# Computational Notebook: A Minibinder Against a Clostridial Cobalamin-Binding Protein

The target is a cobalamin-binding protein from Clostridia; the sequence shown may be one domain of it.

Target sequence: MQLEYNLIDYVTALDVNNIKSEVEKMLGENIEPKEIQRQMLIGLYEIGKKYESGEYYIGDLIVSGMMMKDILSLEKMKDPLSFNNQTFKGKVMLGTVSDDIHDIGKDILKQMLAADGFEVIDLGVDVPADRFVEEIQKHKPDIVGLSCILTTSINNIFKTIKGIEEAGLRNHVKIIVGGAAMNKKYFKVDAADAFTNDAYEGLQICEQWMLEKR

Starting binder, the first working design: ESLYSRLFRLFKGRSEKAATFLEYLFFFLPNDLDVSELSPEDIQELRRRLREVDPKTPEEAHEFIRKFFEEKRQ

Backbone model:
């Protein structure tokens, strides 16, 4: 016998009266937090489609995010083995290179990494090569992410990697490069350890590198 | 696999609206506001007011929501 729950429909409709009570009901009936998250994902996906079609508005997106955060923060929803306040999967340093002030893609990766249990050090934008070197020496990250949105700033990627090499730090870090200006045709594979313009692929690469380090 | 990663995979490359959805879900949440402070009725009122106000930027939406929380705390 399979119990049916209305969580997907409640989330999709942003039926706030019933979302929390349905989650508590599911938890009280020993439904695994992972299954509850799966149903929330389906509902959130439907909300995103309703926004794309114009049925939902920006306020609906904000409320959906706030409610998601509320539900995932419930004690019974937490995975204590996944969230140790003092234990991270790895340390990732991110920055947009000199002469580039765009940070949307970097911030998406930052949020994905933080949510997935990485410690993230965000240097911001317009970061010169010698600042990356200084901060690597100070913080000793496992991974350094370099973002470049403007094609006129591409050489600053190479200058930054060269600076890391000249400081004797190259073998201490993995370097991932990305950004809208970056194209596989313009990027030498040997300069960095990976290239991606997909934040999710970037997360997967970072996860794999930390698994290899164990 | 995180919920953020799964949502990005489902929406990547779909549209500018899909990118906006992900940005609001992950980046532009009011970090200092806790939705558990609001009753379900207050949340529905917040949705109605946000639709009426129709904020044009994330910053305008966040400021409106902060004021709404302050109003309900009184």
């Amino acid at each position: 016998m399979q119990l049916e729950y209305n969580l997907i429909d409640y989330v999709t409709a942003l039926d706030v009266n019933n979302i929390k009570s349905e989650v508590e009901k599911m938890l009280g009936e020993n439904i695994e937090p992972k299954e509850i998250q799966r149903q929330m994902l389906i509902g959130l996906y439907e909300i995103g489609k309703k926004y794309e079609s114009g049925e939902y508005y920006i306020g609906d997106l904000i409320v959906s995010g706030m409610m998601m955060k509320d539900i995932l923060s419930l004690e019974k929803m937490k995975d204590p083995l996944s969230f140790n306040n003092q234990t991270f999967k790895g340390k990732v340093m991110l920055g947009t290179v000199s002469d580039d002030i765009h940070d949307i893609g970097k911030d998406i990766l930052k949020q994905m990494l933080a949510a997935d249990g990485f410690e993230v050090i965000d240097l911001g934008v317009d970061v010169p090569a010698d600042r990356f070197v200084e901060e690597i020496q100070k913080h000793k990250p496992d991974i350094v992410g370099l973002s470049c949105i403007l094609t006129t700033s591409i050489n600053n990627i190479f200058k930054t990697i060269k600076g890391i090499e000249e400081a004797g730090l190259r073998n201490h870090v993995k370097i991932i490069v990305g950004g809208a200006a970056m194209n596989k045709k313009y990027f030498k594979v040997d300069a960095a350890d990976a290239f991606t313009n997909d934040a999710y692929e970037g997360l997967q690469i970072c996860e794999q590198w930390m698994l290899e380090k164990r | 696999e995180s919920l953020y990663s799964r949502l990005f995979r489902l929406f990547k490359g779909r549209s500018e609206k899909a990118a906006t959805f992900l940005e609001y879900l992950f980046f532009f949440l009011p970090n200092d506001l806790d939705v558990s402070e609001l009753s379900p009725e207050d949340i529905q009122e917040l949705r109605r007011r946000l639709r009426e106000v129709d904020p044009k930027t994330p910053e305008e939406a966040h400021e409106f929501i902060r004021k709404f929380f302050e109003e309900k705390r009184q």

Every structure and every verdict below is a prediction model's reading of the interface, not a laboratory measurement.

## Phe21→Met + Leu50→Met

Predicted binding is weaker for this candidate, and the working design stays as it was. Phe21, in binder helix 2, packs on the target's Gly48 and Leu61, while Leu50, in helix 3, packs on Gly59. The model finds no reliable placement for the variant, so its new contacts cannot be read. Methionine is nonpolar too, but it lacks phenylalanine's aromatic ring, which may matter at position 21. The pair does not show which substitution costs more.

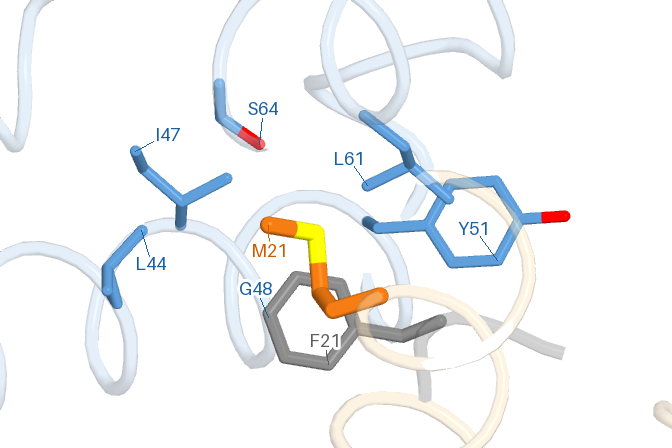
Phe21→Met, laid onto the earlier design's pose, with the old side chain gray, the new one orange and target residues including Gly48 and Leu61 blue. The close-ups each come from a single predicted structure, whose polar contacts are dashed; only those that persist from model to model count as bonds in the text.

## Glu1→Gln + Arg14→Ile + Phe21→Leu

Again predicted binding is weaker, and nothing carries forward. Arg14, in the loop after helix 1, hydrogen-bonds to the target's Tyr45 and forms a salt bridge with Glu52. Ile14 packs on Tyr45 and Gly48 instead. Gln1 loses Glu1's contact with Tyr200, and Leu21 only brushes Tyr51. The binder also shifts on the surface. A likely contributor is the lost charge pairing with Glu52, since isoleucine is neutral, but three substitutions share the result.

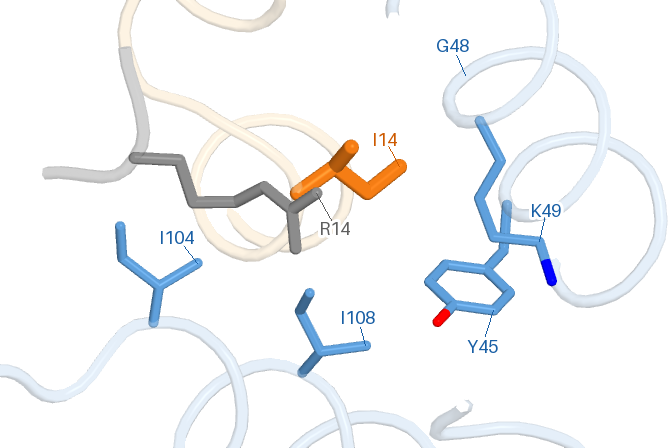
Arg14→Ile, with the old binder laid onto the new pose and target residues including Tyr45 and Gly48 shown.

## Leu33→Val + Arg51→Tyr

This candidate also has weaker predicted binding, so the working design is unchanged. Leu33, in the loop after helix 2, makes only slight contact with the target's Lys69, and so does Val33. Arg51, in helix 3, packs on Tyr57, and Tyr51 does the same. Elsewhere, Lys17 loses its packing on the target's Tyr51, and Ile65 lets go of Ile62. The contacts at the two edited positions barely change and do not explain the result.

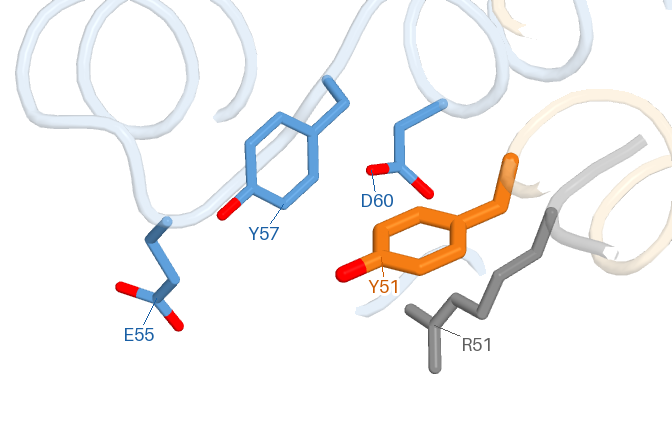
Arg51→Tyr, with the target's Glu55, Tyr57 and Asp60 drawn.

## Phe8→Ile + Arg47→Tyr

Predicted binding is much weaker here, and the working design stands. Phe8, in helix 1, packs on the target's Ile108 and Met112. Arg47, in helix 3, packs on Leu14 and Val63 and forms a salt bridge with Asp60. The model cannot place the variant dependably, so no replacement contacts can be described. Tyrosine carries no positive charge to pair with Asp60, a plausible part of the loss, although Phe8→Ile is present too.

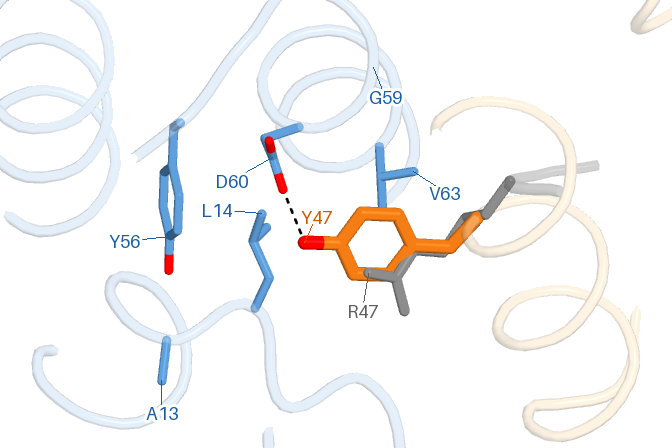
Arg47→Tyr, with target residues including Leu14, Asp60 and Val63 drawn.

## Phe21→Asn + Glu23→Ile + Ile43→Leu

The outcome is weaker predicted binding, with no change to the working design. Asn21 keeps no lasting contact where Phe21 packs on the target's Gly48 and Leu61. Glu23, also in helix 2, only grazes Ile104, and Ile23 does no better. In helix 3, Leu43 keeps Val16 but exchanges Val63 for Met66. The pose moves, and Leu3 loses Leu41 and Met68. Asparagine is small and polar, which probably suits the nonpolar Leu61 poorly; the other two substitutions may also contribute.

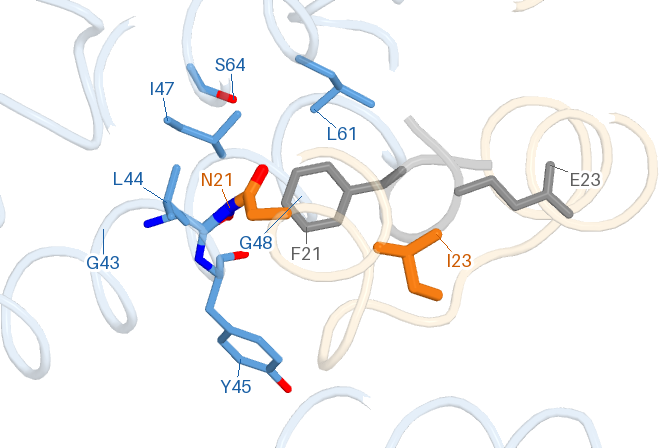
Phe21→Asn and Glu23→Ile, with the old binder laid onto the new pose and target residues including Gly48 and Leu61 shown.

## Lys12→His + Glu41→Tyr

Predicted binding is weaker, so both residues remain as they were. Lys12, in the loop after helix 1, packs on the target's Asp198 and forms a salt bridge with it. Glu41, in helix 3, has no lasting target contact. No trustworthy placement emerges for the variant. Histidine is less reliably positive than lysine, so a weaker pairing with Asp198 may contribute, but Glu41→Tyr cannot be excluded as a cause.

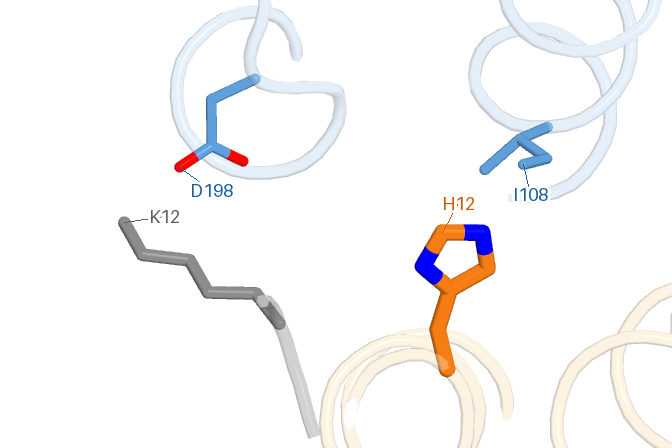
Lys12→His, laid onto the earlier design's pose, with the target's Ile108 and Asp198 drawn.

## Glu23→Ser + Arg47→Tyr

Much weaker predicted binding follows, and the working design is kept. Arg47→Tyr appears again, this time beside Glu23→Ser in helix 2. The original Arg47 reaches the target's Leu14 and Val63 and pairs with Asp60, whereas Glu23 touches Ile104 only lightly. The variant once more lacks a dependable pose. Loss of the positive charge facing Asp60 remains a reasonable inference, though neither candidate tests Arg47→Tyr alone.

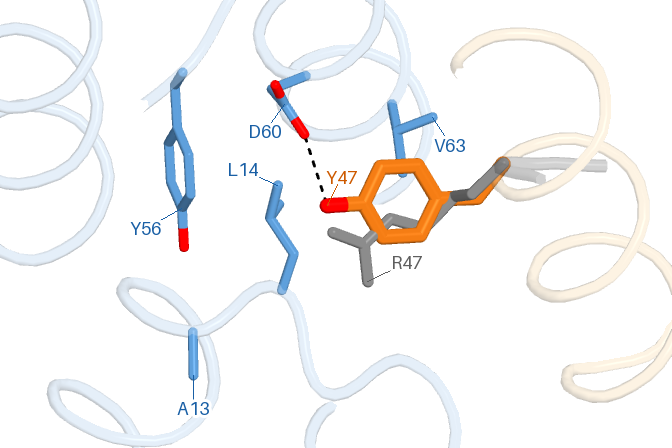
Arg47→Tyr, with target residues including Leu14, Asp60 and Val63 drawn.

## Ala18→Ile + Arg51→Asn

Here predicted binding is stronger, and both substitutions enter the working design. In helix 2, Ala18 barely reaches the target's Glu52, while the larger Ile18 packs on it. In helix 3, Asn51 keeps Arg51's packing on Tyr57, adds packing on Gly59, and uses its side chain to hydrogen-bond to Gly59's backbone. Arg47 also gains packing on Asp60, though Thr20 loses Tyr51. The short, polar asparagine seems well suited to Gly59, but the benefit cannot be divided between the two substitutions.

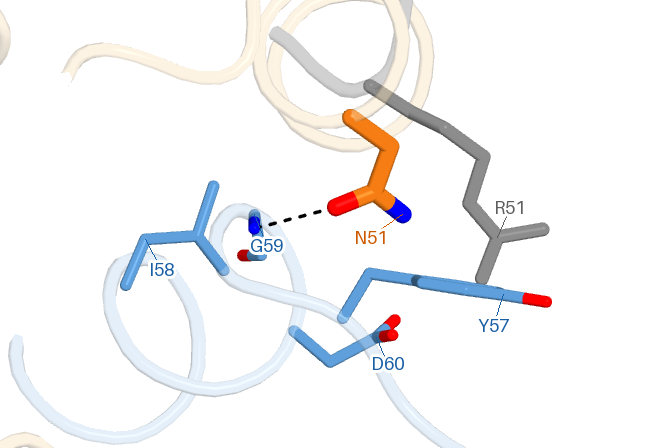
Arg51→Asn, with the old binder laid onto the new pose and target residues including Tyr57, Gly59 and Asp60 shown.

## Tyr4→Thr + Leu29→Lys + Pro40→Glu

Measured against the updated working design, predicted binding is weaker, and these substitutions are dropped. Tyr4, in helix 1, packs on the target's Met112; Thr4 has no lasting contact. Lys29, in helix 2, remains only lightly near Lys69, as Leu29 was. At the start of helix 3, Glu40 keeps Asn17 but loses Val16 and comes close to Asp15. Repulsion between those two negative charges may contribute. The pose also shifts, so the separate effects remain tangled.

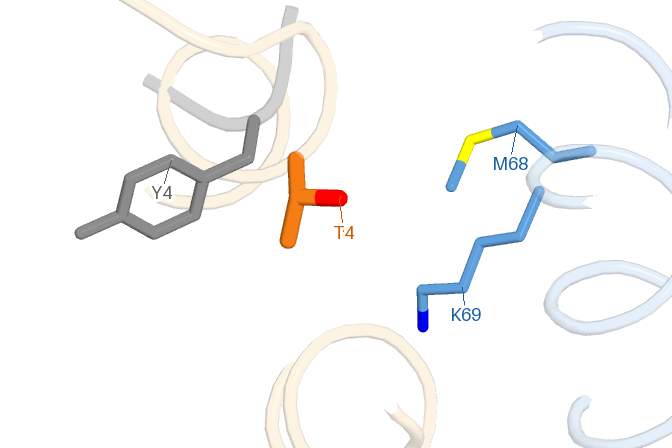
Tyr4→Thr, with the old binder laid onto the new pose and the target's Met68 and Lys69 shown.

## Tyr24→Val + Phe27→Tyr + Pro30→Gly

Predicted binding is stronger, and all three substitutions join the working design. Tyr24, in helix 2, packs on the target's Ile58 and Ile62, yet Val24 shows no lasting contact. Phe27 touches Asp107 and Gln111 lightly; Tyr27 does not hold either. Near the helix's end, Gly30 gains a hydrogen bond from its own backbone to Lys69. The pose shifts, giving Phe11 packing on Leu61 and Ile18 packing on Tyr51. Glycine's small size may help near Lys69, but no substitution is isolated.

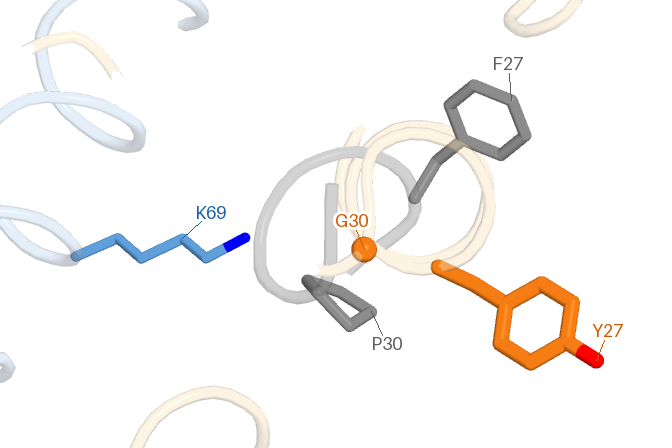
Pro30→Gly and Phe27→Tyr, with the old binder laid onto the new pose and the target's Lys69 shown.

## Leu7→Tyr + Ile18→Leu

Predicted binding is weaker than for the working design, which keeps Leu7 and Ile18. In helix 1, Tyr7 exchanges packing on the target's Leu41 for Leu44, retains Met68, and gains side-chain hydrogen bonds to Leu61's backbone and to Ser64. Leu18 keeps Tyr51 and Leu61 but loses Ile58. Gly30's backbone bond to Lys69 disappears as well. The new hydrogen bonds evidently do not secure a better prediction, and the contacts do not settle why.

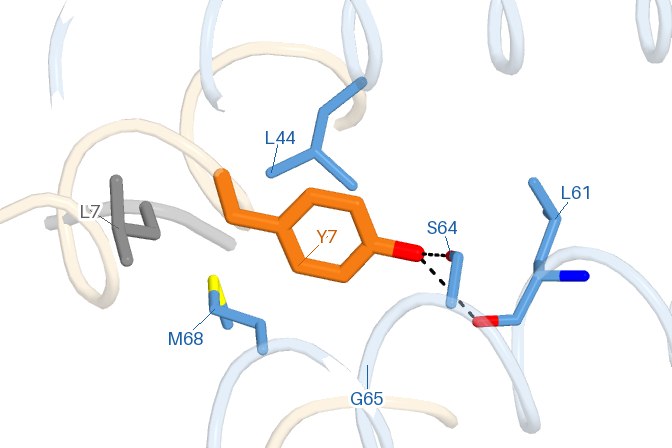
Leu7→Tyr, with the old binder laid onto the new pose and target residues including Leu44, Leu61 and Ser64 shown.

## Pro40→Met + Asn51→His

Predicted binding is much weaker, and the working design is retained. Pro40 packs on the target's Asn17. Asn51 packs on Tyr57 and Gly59 while its side chain hydrogen-bonds to Asp60 and to the backbone of Gly59 and Asp60. With the variant, no placement is dependable enough to trace replacements. Histidine is bulkier than asparagine and may fit this spot less well, but Pro40→Met shares the outcome.

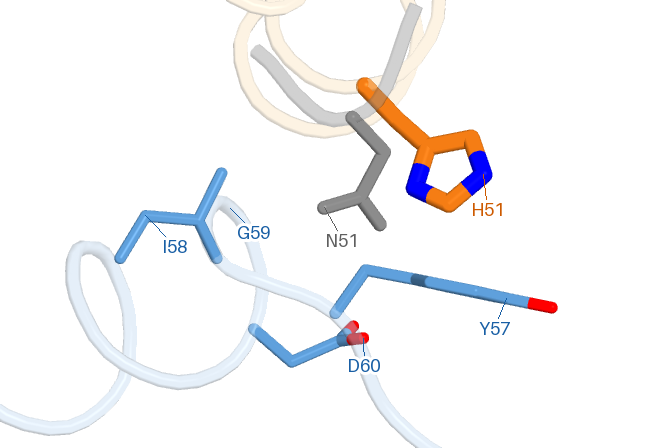
Asn51→His, laid onto the earlier design's pose, with target residues including Tyr57, Gly59 and Asp60 drawn.

## Leu3→Phe + Leu7→Lys + Leu10→Phe

This helix 1 candidate has weaker predicted binding and is not carried forward. Leu3 packs on the target's Gln37 and Leu72, but Phe3 has no lasting contact in the shifted pose. Lys7 loses Leu7's packing on Leu41 and Met68, while Phe10 replaces Leu41 with Tyr45. A charged lysine is probably a poor match for the nonpolar Leu41 and Met68. The combined result does not establish that Phe3 or Phe10 is harmful.

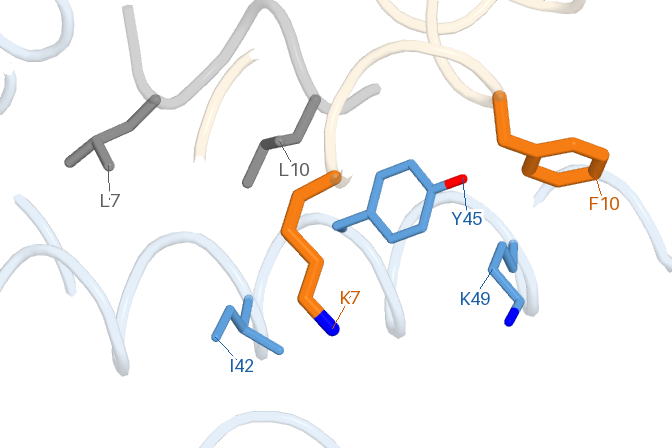
Leu10→Phe and Leu7→Lys, with the old binder laid onto the new pose and the target's Ile42, Tyr45 and Lys49 shown.

## Leu3→Phe + Phe8→Ile

Predicted binding is stronger, and both substitutions enter the working design. Phe3 now packs on the target's Gln37, Met40, Leu41, Met68 and Leu72, and its backbone hydrogen-bonds to Asp79. Ile8 packs on Met112, Ala115 and Asp116, where Phe8 has no lasting contact in the preceding pose. The binder shifts, and Ser5's side chain gains a bond to Ala115's backbone. Phe3's larger nonpolar surface plausibly helps, but the pair must share the credit.

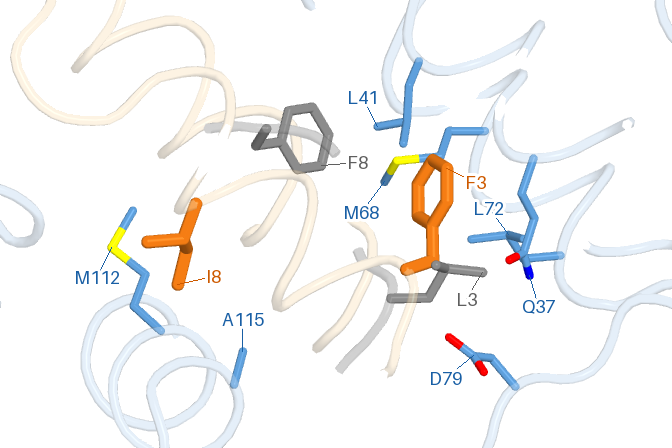
Leu3→Phe and Phe8→Ile, with the old binder laid onto the new pose and target residues including Leu41, Met68, Leu72 and Met112 shown.

## Tyr4→Val + Phe21→Met + Glu59→Gln

Predicted binding is much weaker, leaving the working design intact. Val4 exchanges the target's Leu72 for Ala115. Met21 keeps Ile47, Gly48 and Leu61 but loses Leu44 and Ser64, both held by Phe21. In helix 4, Gln59 trades Ala180 for Ile104. Lys12 also loses its salt bridge with Glu207. Methionine's lack of an aromatic ring may again matter, but it cannot be separated from the other changes.

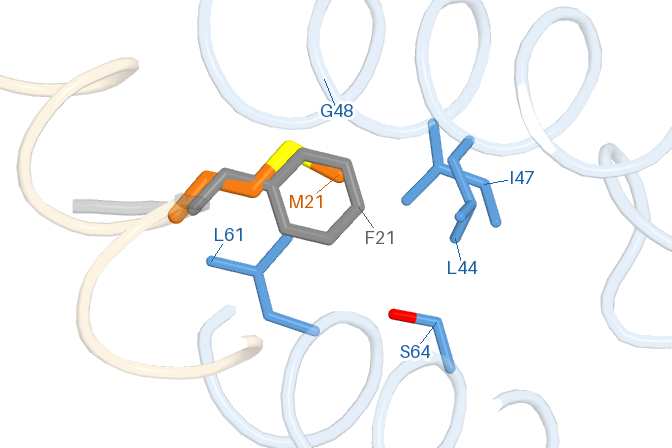
Phe21→Met, with target residues including Leu44, Gly48, Leu61 and Ser64 drawn.

## Ser2→Tyr + Phe26→Gln + Asp54→Met

The prediction is much weaker binding, and the working design does not change. Ser2, in the opening loop, lightly meets the target's Asp79 and Pro80; Tyr2 keeps no lasting contact. Phe26, in helix 2, packs on Gln111, Met112 and Ala115, but Gln26 only brushes Asp107 and Gln111. Met54, in the loop after helix 3, gains packing on Tyr57. Polar glutamine probably suits Met112 and Ala115 less well than phenylalanine, although the pose shift complicates attribution.

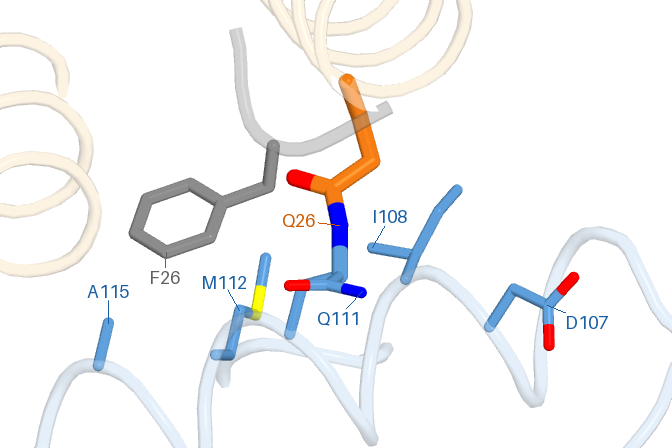
Phe26→Gln, with target residues including Gln111, Met112 and Ala115 drawn.

## Phe3→Trp + Ala19→Glu + Leu22→Ala

Much weaker predicted binding keeps this candidate out of the working design. Trp3 retains the target's Met68 and Leu72 but loses Gln37, Met40, Leu41 and the backbone bond to Asp79. In helix 2, Ala19 and Leu22 both pack on Tyr200; neither Glu19 nor Ala22 does. The pose shifts as well. Tryptophan's greater bulk may disturb the fit around Phe3, but the losses at Tyr200 are an equally open explanation.

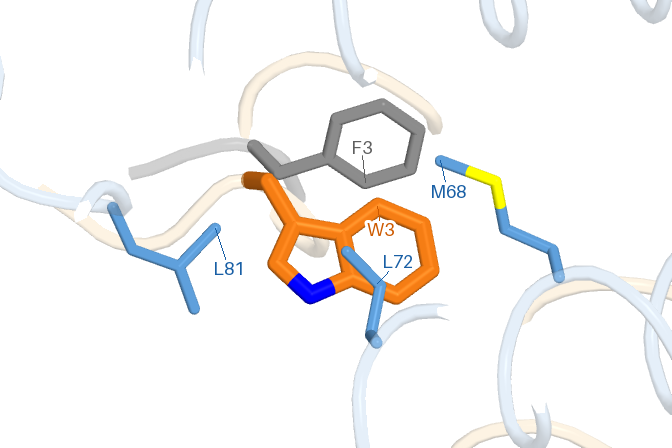
Phe3→Trp, with the old binder laid onto the new pose and the target's Met68, Leu72 and Leu81 shown.

## Phe28→Tyr + Gln44→Trp + Glu59→Asp

Predicted binding is much weaker, and the working design is kept. Tyr28, in helix 2, holds the target's Ile62, Gly65 and Met66 but loses Phe28's packing on Lys69 and its backbone bond there. Trp44, in helix 3, makes only light contact with Leu14 and Val16, whereas Gln44 packs on Val16. Asp59 exchanges Ala180 for Ile104, and Lys12 loses Glu207. Tyrosine's added polarity may be unfavorable beside nonpolar Ile62 and Met66, but the cause is unresolved.

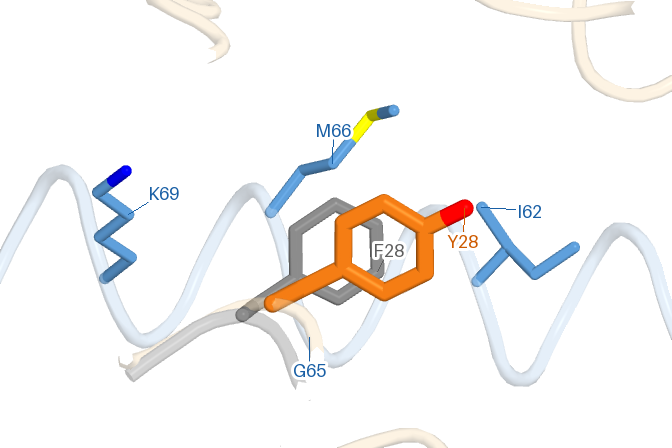
Phe28→Tyr, with the target's Ile62, Gly65, Met66 and Lys69 drawn.

## The overall best design

The best design is the one carrying Leu3→Phe, Phe8→Ile, Ala18→Ile, Tyr24→Val, Phe27→Tyr, Pro30→Gly and Arg51→Asn. Its predicted binding is much stronger than the starting design's, and the model is confident in its interface.

Final binder sequence: ESFYSRLIRLFKGRSEKIATFLEVLFYFLGNDLDVSELSPEDIQELRRRLNEVDPKTPEEAHEFIRKFFEEKRQ

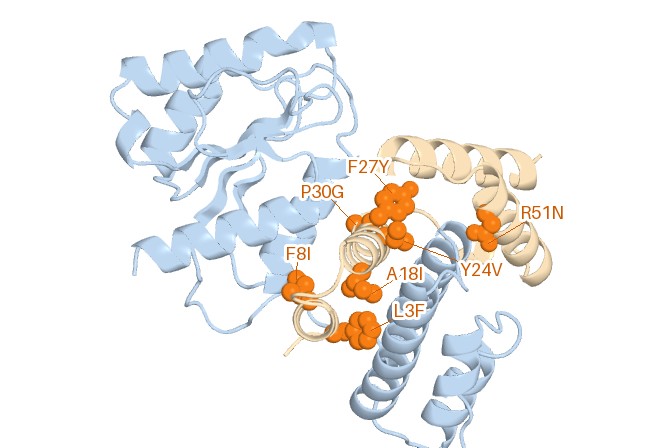
The whole final complex, with the target pale blue, the binder pale orange and the side chains that differ from the start shown as orange spheres.

## What this target wants from a binder

The predictions favor a nonpolar face on helices 1 and 2. Phe3 covers the target's Met40, Leu41, Met68 and Leu72, while Leu7 and Leu10 also meet Leu41. Phe3 does well alongside Ile8, but not in the candidate that also carries Lys7 and Phe10. Phe21 suits the patch around Leu44, Gly48 and Leu61: candidates with leucine, methionine or asparagine there all fare worse, though always with other substitutions. Phe26 and Phe28 extend this nonpolar contact toward Met112 and Met66.

Charge and polarity matter at the edges. Arg47 pairs with Asp60, and both candidates with tyrosine there fare much worse. Arg14 pairs with Glu52; Lys12 favors an acidic partner, first Asp198 and later Glu207. At position 51, asparagine is favored near Gly59 and Asp60, while the candidates with tyrosine or histidine lose ground.

The predictions advise against putting lysine at position 7, glutamine at position 26 or an acidic residue at position 40 near Asp15. They also favor keeping Ala19 and Leu22 against Tyr200. These cautions come from combined substitutions, so each remains a working inference rather than an isolated effect.